The target is a DUF1064 domain-containing protein from Alphaproteobacteria, possibly represented here by a single domain. Its binding site is a helical surface with an exposed phenylalanine, bordered by a strand and by charged loop residues.

Target sequence: MAGDKRRVRGTKKTAVGGITFDSKREAERWGQLKFLEQGGEIRNLQRQVPVGLVGWGGPILTPTGRPMKAVIDFVYEDKRLNWATVYEDAKGHETDVSKMKRAILSAQGIEVVLS

Starting sequence of the 94-residue minibinder: ELTEEEREERRFRILEFVLRLVEKLIKILKNESGKEKLREVMKEIVEIIEEVEDVFSEEEVKEMIIRNLAFRLEGEIGLDKEELEEAYREVKEE

This is the structural model for those sequences.
């Protein structure tokens, strides 16, 4: 339940389809991506997608044995990339933890685009 | 003379252009006096639609723009899709 205090305090009244976003940047990007989906340039747009982190020996686990995950702001298929999956985080604030998780994802072949 | 790929590229460039104009219009409407500029915004939308009519139908572009505006603005300044469509119709019917 606990995110950093900014996420809790930073719940914006920026609504897109009744969704409360973590930041103004995330809400703006969601709107842009919805426009592109409506225009047929992307498909299967999802937000807040958990992706399991994998190391050399398999899935990375927390000390209590739960799968460790990165939550990706947006995941969609892009027509201009022959419908390849794009993983995207809204640019804004990146913590040391989020940088580490993105590096782990890169090592497992998932490149997260910062927008 | 355009290949299918060149036509798709042109279509995408026009879509990006429309998106950038929509972002500008959202900023205008979010300003403190933004609702007072709704008529001017709708005039720009009518002009955009006319400029891209050879690539996108009026209904396609109108829906894309108005749905995006409603998605972005309803929770922030209280303009919903119905209000936006009515404002569009008022300007279009002049």
């Amino acid at each position: 339940m606990a995110g950093d205090k900014r996420r809790v305090r930073g719940t914006k009244k920026t609504a897109v389809g009744g969704i409360t976003f973590d930041s103004k940047r995330e809400a703006e990007r969601w709107g842009q991506l919805k426009f592109l989906e409506q225009g047929g340039e992307i498909r299967n747009l999802q937000r807040q997608v958990p992706v399991g982190l994998v190391g050399w020996g398999g899935p990375i686990l927390t000390p209590t044995g739960r799968p460790m995950k990165a939550v990706i702001d947006f995941v969609y298929e892009d027509k201009r990339l022959n419908w390849a999956t794009v993983y995207e985080d809204a640019k804004g604030h990146e913590t040391d933890v989020s940088k580490m998780k993105r590096a782990i994802l890169s090592a497992q072949g998932i490149e997260v685009v910062l927008s | 003379e355009l290949t299918e790929e060149e036509r798709e590229e042109r279509r995408f460039r026009i879509l990006e252009f429309v998106l950038r104009l929509v972002e500008k219009l959202i900023k205008i409407l979010k300003n403190e006096s933004g609702k007072e500029k709704l008529r001017e915004v709708m005039k720009e939308i009518v002009e955009i639609i006319e400029e891209v009519e050879d690539v996108f139908s009026e209904e396609e572009v109108k829906e894309m723009i108005i749905r995006n505006l409603a998605f972005r603005l309803e929770g922030e300044i209280g303009l919903d899709k119905e209000e936006l469509e009515e404002a569009y119709r008022e300007v279009k019917e002049e």

The binder's first and third helices meet the target around its Phe35, and the first helix also forms salt bridges with target Glu41, Lys79 and Arg80. Each variant carries one mutation in the parent sequence, the best design so far, and is compared with that parent. All structures and outcomes are computed predictions and may not reflect real binding.

## Variant 1: position 12

Mutating phenylalanine 12 to tyrosine alters a first-helix ring that rests against target Glu41 and Arg80. The predicted effect is negative, and the variant has no reliable placement on the target. The added hydroxyl may be hard to accommodate beside these loop residues.

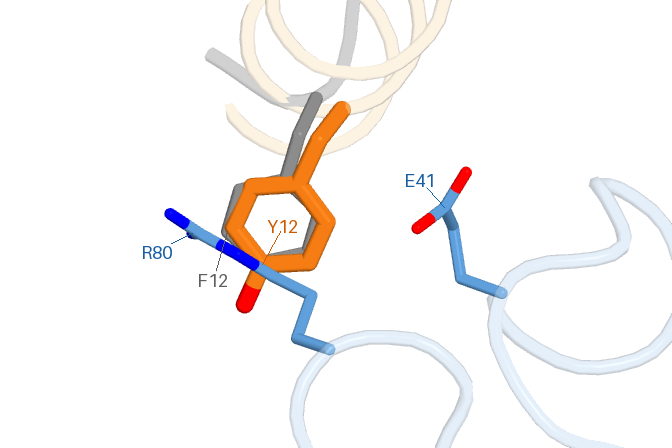
Phenylalanine 12 to tyrosine, with the old side chain in gray, the new one in orange, and target Glu41 and Arg80 in blue. Throughout, dashed lines are the polar contacts of just the one model drawn; only those that persist from model to model count as bonds in the text.

## Variant 2: position 23

Changing glutamate 23 to lysine replaces a first-helix residue that touches and hydrogen-bonds to target Gln32. This variant is inferior by the score, and its bound arrangement is uncertain. Lysine's side chain cannot accept a hydrogen bond from the glutamine amide, which may explain the loss.

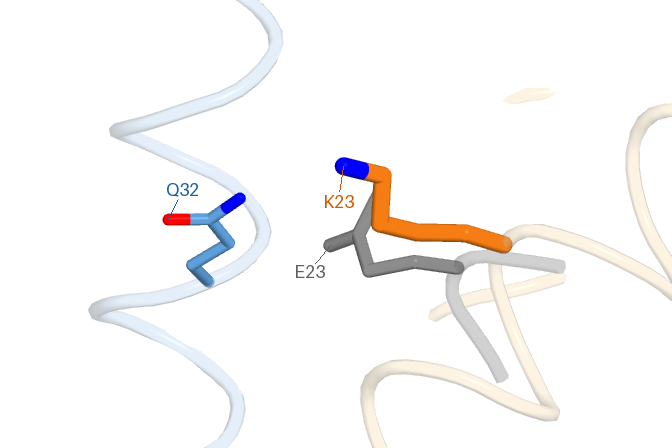
Glutamate 23 to lysine, beside target Gln32.

## Variant 3: position 72

On the third helix, mutating arginine 72 to phenylalanine changes a residue that lies against target Glu28. The mutation is predicted to boost binding greatly, and the variant becomes the parent sequence. The new ring keeps the Glu28 contact and also reaches target Val16, Ala27 and Gly31. These small, nonpolar residues probably form a shallow patch better covered by a flat hydrophobic ring than by a flexible, charged chain.

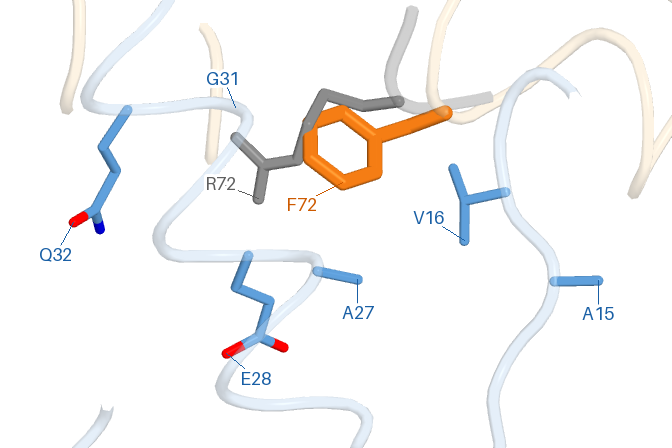
Arginine 72 to phenylalanine, among target Ala15, Val16, Ala27, Glu28, Gly31 and Gln32.

## Variant 4: position 19

The mutation of leucine 19 to tyrosine affects a first-helix contact with target Gln32 and Phe35. By the score, the result is far inferior to the parent sequence. No dependable complex emerges, perhaps because the long, rigid ring does not fit the space that leucine occupies.

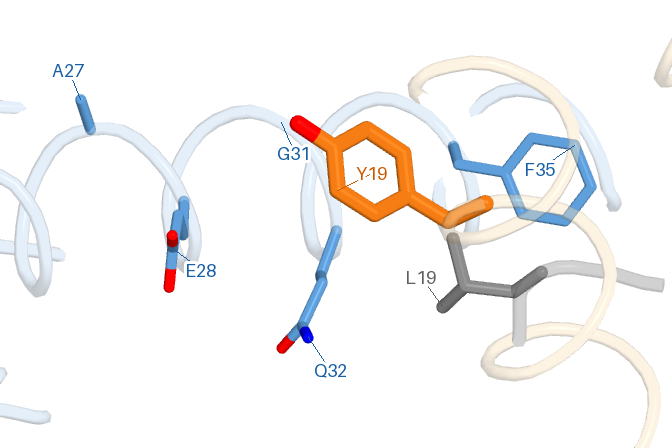
Leucine 19 to tyrosine, with target Ala27, Glu28, Gly31, Gln32 and Phe35.

## Variant 5: position 72

Changing phenylalanine 72 to leucine replaces the ring covering target Val16, Ala27, Glu28 and Gly31. Binding is predicted to diminish sharply, and the binder's placement becomes uncertain. With both leucine and arginine inferior here, the patch appears to need the breadth of a ring as well as hydrophobic character.

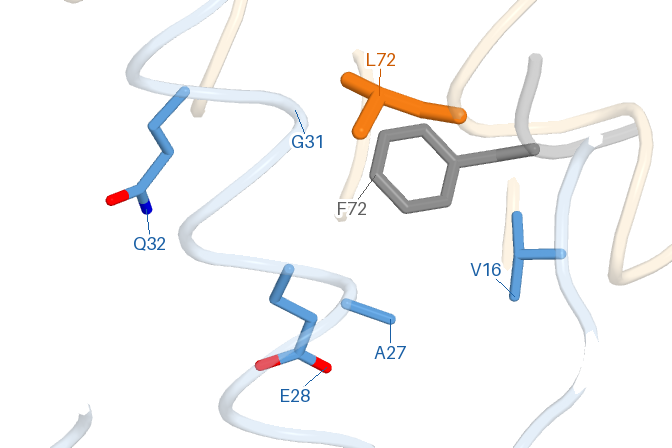
Phenylalanine 72 to leucine, overlaid on the parent's pose near target Val16, Ala27, Glu28, Gly31 and Gln32.

## Variant 6: position 23

Mutating glutamate 23 to aspartate shortens the hydrogen-bond partner of target Gln32 by one carbon. The predicted effect is strongly negative, with no trustworthy bound structure. Charge is preserved, so this result and the lysine variant together suggest a need for an acceptor with enough reach.

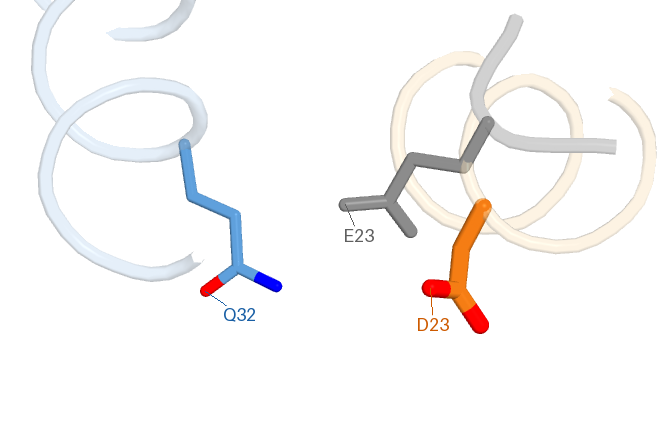
Glutamate 23 to aspartate, next to target Gln32.

## Variant 7: position 64

The change from methionine 64 to isoleucine involves a third-helix residue lying across target Phe35, Gln38 and Gly39. The variant is markedly inferior by the score and cannot be positioned reliably. Isoleucine is also hydrophobic, but its shorter, branched chain may not follow this surface as methionine does.

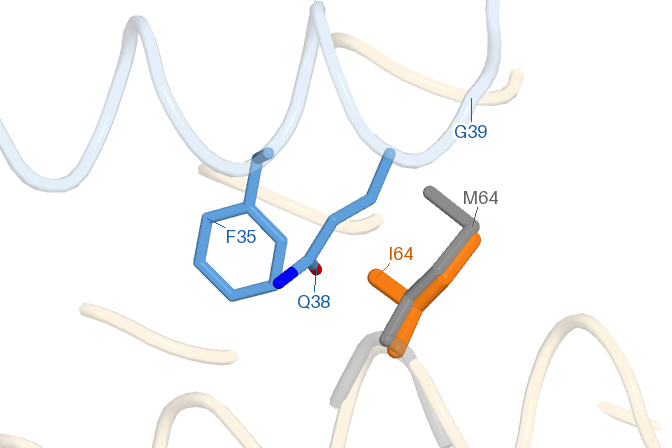
Methionine 64 to isoleucine, with target Phe35, Gln38 and Gly39.

## Variant 8: position 8

Mutating glutamate 8 to tyrosine replaces a first-helix acid that forms a salt bridge with target Lys79 but sits near the like-charged target Glu41. The predicted effect is very negative, and the complex is poorly defined. Losing the salt bridge may outweigh any relief from repulsion.

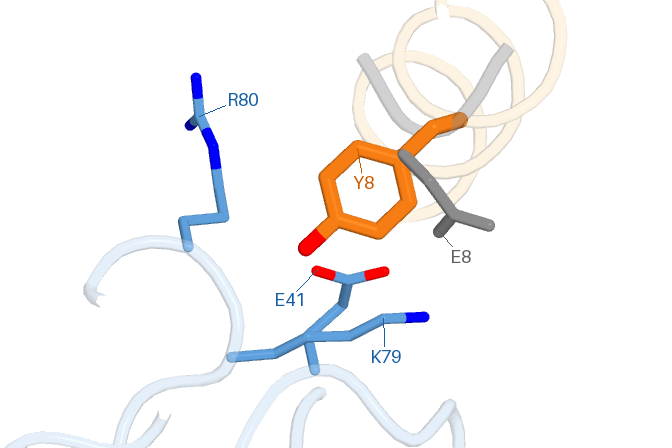
Glutamate 8 to tyrosine, overlaid on the parent's pose beside target Glu41, Lys79 and Arg80.

## Variant 9: position 64

Changing methionine 64 to asparagine puts a short amide at the position touching target Phe35, Gln38 and Gly39. This is predicted to diminish binding substantially, and the new contacts cannot be assigned with confidence. Taken with isoleucine, the result suggests that length and flexibility matter here, probably along with nonpolar surface.

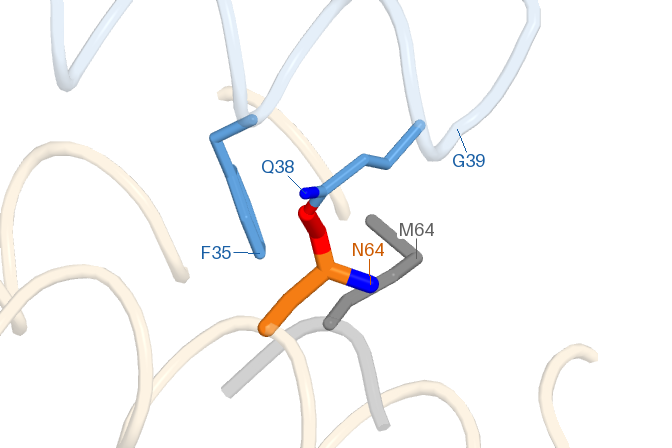
Methionine 64 to asparagine, near target Phe35, Gln38 and Gly39.

## Variant 10: position 15

In the first helix, mutating leucine 15 to isoleucine reshapes a side chain that contacts target Gly39 and Glu41 in the parent sequence. The variant is far inferior by the score and lacks a credible docking geometry. Because the two residues are isomers, shape is the likely cause: branching next to the backbone may hinder a close approach to the target glycine.

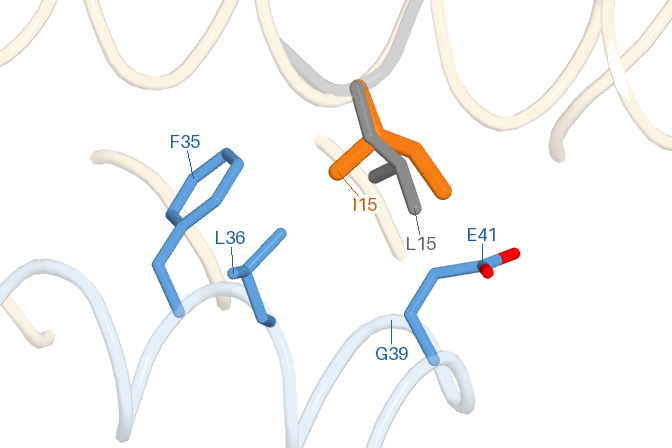
Leucine 15 to isoleucine, superposed on the parent's pose with target Phe35, Leu36, Gly39 and Glu41.

## Variant 11: position 18

Changing valine 18 to isoleucine adds one carbon to a first-helix residue touching target Phe35. The predicted effect is negative. Isoleucine still rests against the same ring, so the contacts alone do not explain the difference.

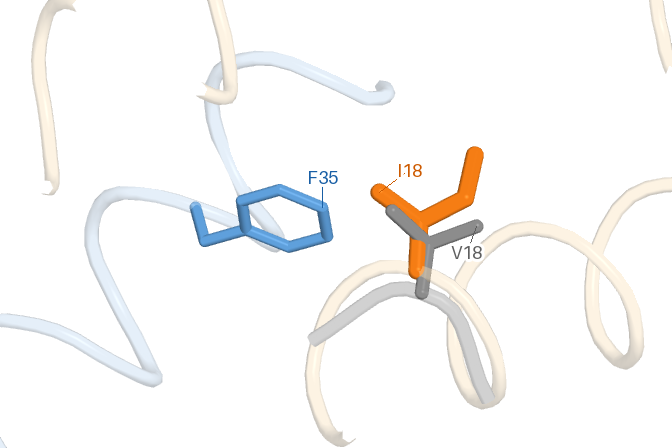
Valine 18 to isoleucine, beside target Phe35.

## Variant 12: position 18

Mutating valine 18 to alanine trims the same neighbor of target Phe35 to a methyl group. The score places this variant far below the parent sequence, and its position on the target is unresolved. Alanine probably falls short of the ring; since isoleucine is also inferior, the preferred size range seems narrow.

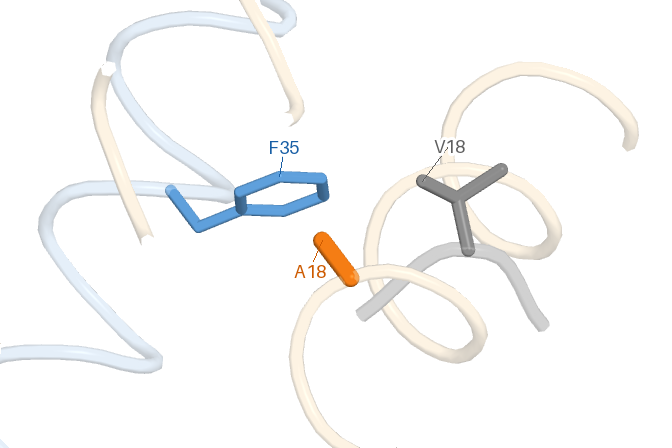
Valine 18 to alanine, overlaid on the parent's pose next to target Phe35.

## Variant 13: position 11

This variant changes arginine 11 to threonine in the first helix. The arginine hydrogen-bonds to the backbone of target Gly39 and forms a salt bridge with target Glu41, while lying near the positive target Lys79. Binding is predicted to diminish greatly, with no reliable complex. Short and uncharged, threonine is unlikely to reproduce either attraction.

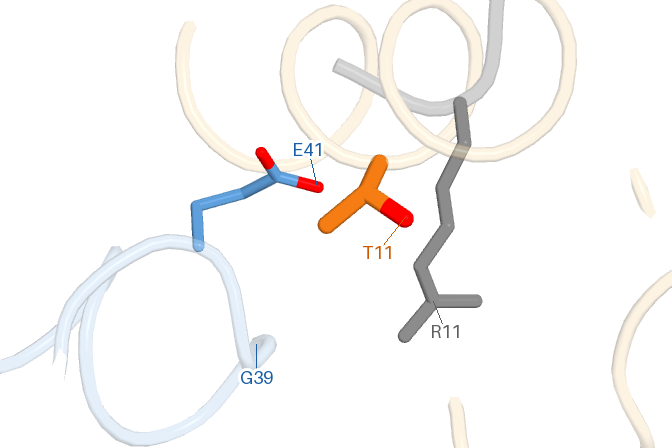
Arginine 11 to threonine, superposed on the parent's pose with target Gly39 and Glu41.

## Variant 14: position 12

Mutating phenylalanine 12 to arginine introduces a positive charge where the ring meets target Glu41 and Arg80. The predicted effect is strongly negative, and the binding mode is uncertain. Arginine could in principle pair with Glu41, but it gives up the ring's packing and may be repelled by Arg80.

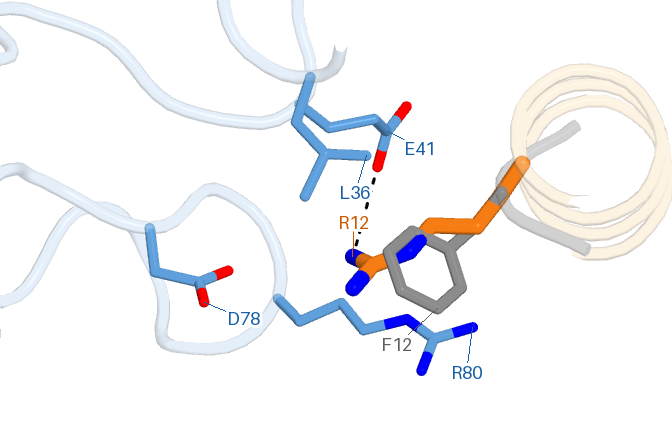
Phenylalanine 12 to arginine, among target Leu36, Glu41, Asp78 and Arg80.

## Variant 15: position 19

Changing leucine 19 to histidine places a polar ring at the contact with target Gln32 and Phe35. The variant is much inferior by the score and yields no convincing bound structure. Histidine is smaller than tyrosine, so flat shape or polarity may be the difficulty they share.

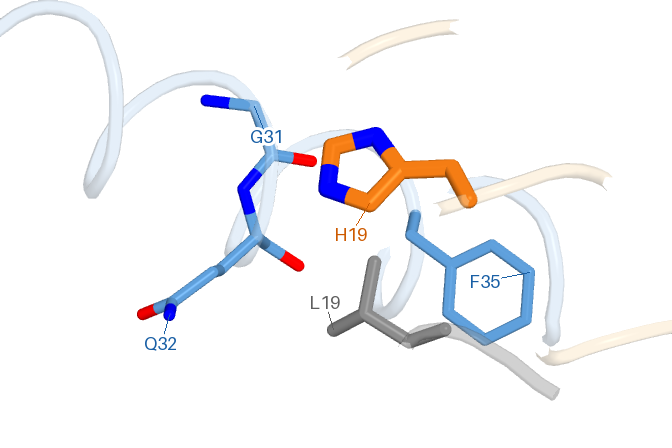
Leucine 19 to histidine, with target Gly31, Gln32 and Phe35.

## Variant 16: position 12

The mutation of phenylalanine 12 to tryptophan enlarges the aromatic group against target Glu41 and Arg80. A large negative effect is predicted, and the interface cannot be modelled with confidence. Tyrosine, arginine and tryptophan all add reach and polar atoms, suggesting that this site prefers a compact, wholly nonpolar ring.

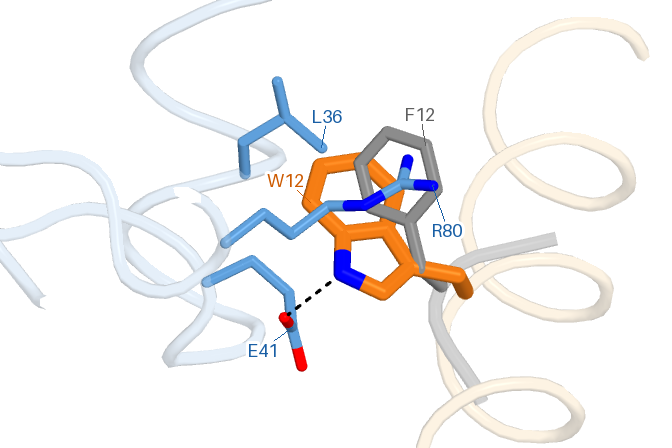
Phenylalanine 12 to tryptophan, near target Leu36, Glu41 and Arg80.

## Variant 17: position 8

Mutating glutamate 8 to aspartate shortens the acid that pairs with target Lys79 near target Glu41. It is predicted to diminish binding considerably, leaving the binder's orientation in doubt. Aspartate may not reach the lysine, and, like tyrosine, it is less favorable to a helix than glutamate.

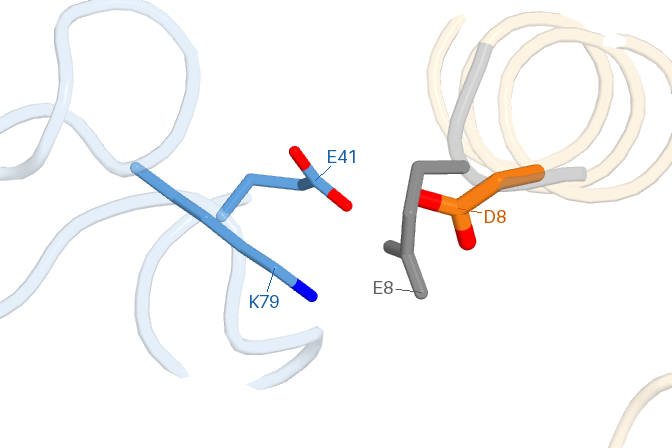
Glutamate 8 to aspartate, overlaid on the parent's pose with target Glu41 and Lys79.

## Variant 18: position 19

Changing leucine 19 to aspartate brings a charge to the position touching target Gln32 and Phe35. By the score the variant is greatly inferior, and no placement is dependable. Shielding a carboxylate from water is probably costly, and all three replacements point to a preference for an aliphatic side chain.

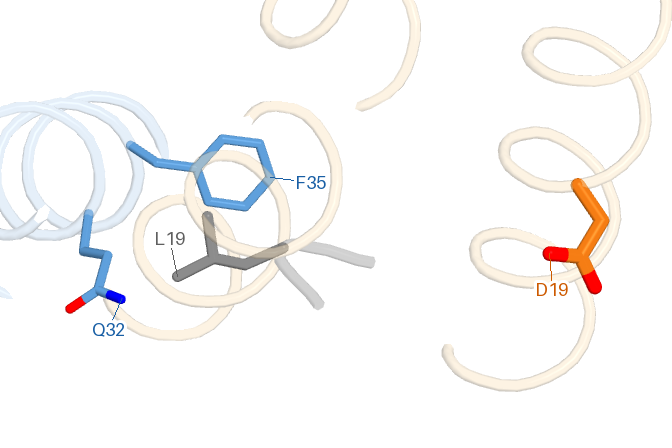
Leucine 19 to aspartate, superposed on the parent's pose beside target Gln32 and Phe35.

## Variant 19: position 67

On the third helix, mutating arginine 67 to asparagine replaces a residue that only grazes target Gln38 in the parent sequence. The variant is superior by the score, and the mutation is retained. Binder Asn67 hydrogen-bonds to Gln38, so the gain plausibly comes from exchanging a long, mobile chain for a short amide with a defined partner.

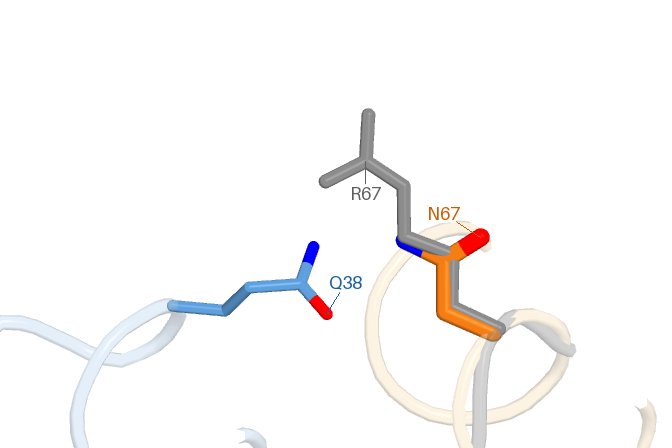
Arginine 67 to asparagine, next to target Gln38.

## Final design and target preferences

The best design is variant 19, which combines arginine 72 to phenylalanine with arginine 67 to asparagine. It is far superior to the starting design by the score, and its interface is predicted with confidence.

Final sequence: ELTEEEREERRFRILEFVLRLVEKLIKILKNESGKEKLREVMKEIVEIIEEVEDVFSEEEVKEMIINNLAFFLEGEIGLDKEELEEAYREVKEE

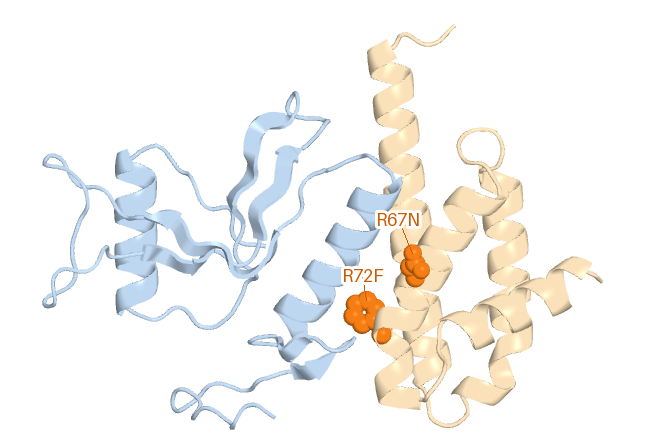
The whole final complex, with the target in pale blue, the binder in pale orange, and the mutated binder side chains Asn67 and Phe72 as orange spheres.

The predictions favor a closely fitted hydrophobic cluster around target Phe35, made of binder Leu15, Val18, Leu19 and Met64. They also favor a phenyl ring on either side: binder Phe12 against target Glu41 and Arg80, and binder Phe72 over target Val16, Ala27, Glu28 and Gly31. Binder Phe71 touches target Val16, Gly17, Phe21 and Trp30, and binder Asn68 hydrogen-bonds to the backbone of target Gly31, but neither position is tested by mutation.

Among polar residues, the predictions favor side chains whose length matches their partners: binder Arg11 for target Gly39 and Glu41, binder Glu23 for target Gln32, and binder Asn67 for target Gln38. Glutamate is also preferred at binder position 8, although its salt bridge is absent from the final model, leaving its role uncertain.

The changes to avoid, on these predictions, are larger or more polar groups at binder position 12, polar or charged residues at 19, arginine or leucine at 72, charge reversal at 23, and shorter side chains at 8, 11, 23 and 64. Even isoleucine is disfavored at 15, 18 and 64, as is alanine at 18, so the surface around target Phe35 appears to select for side-chain shape as well as hydrophobicity.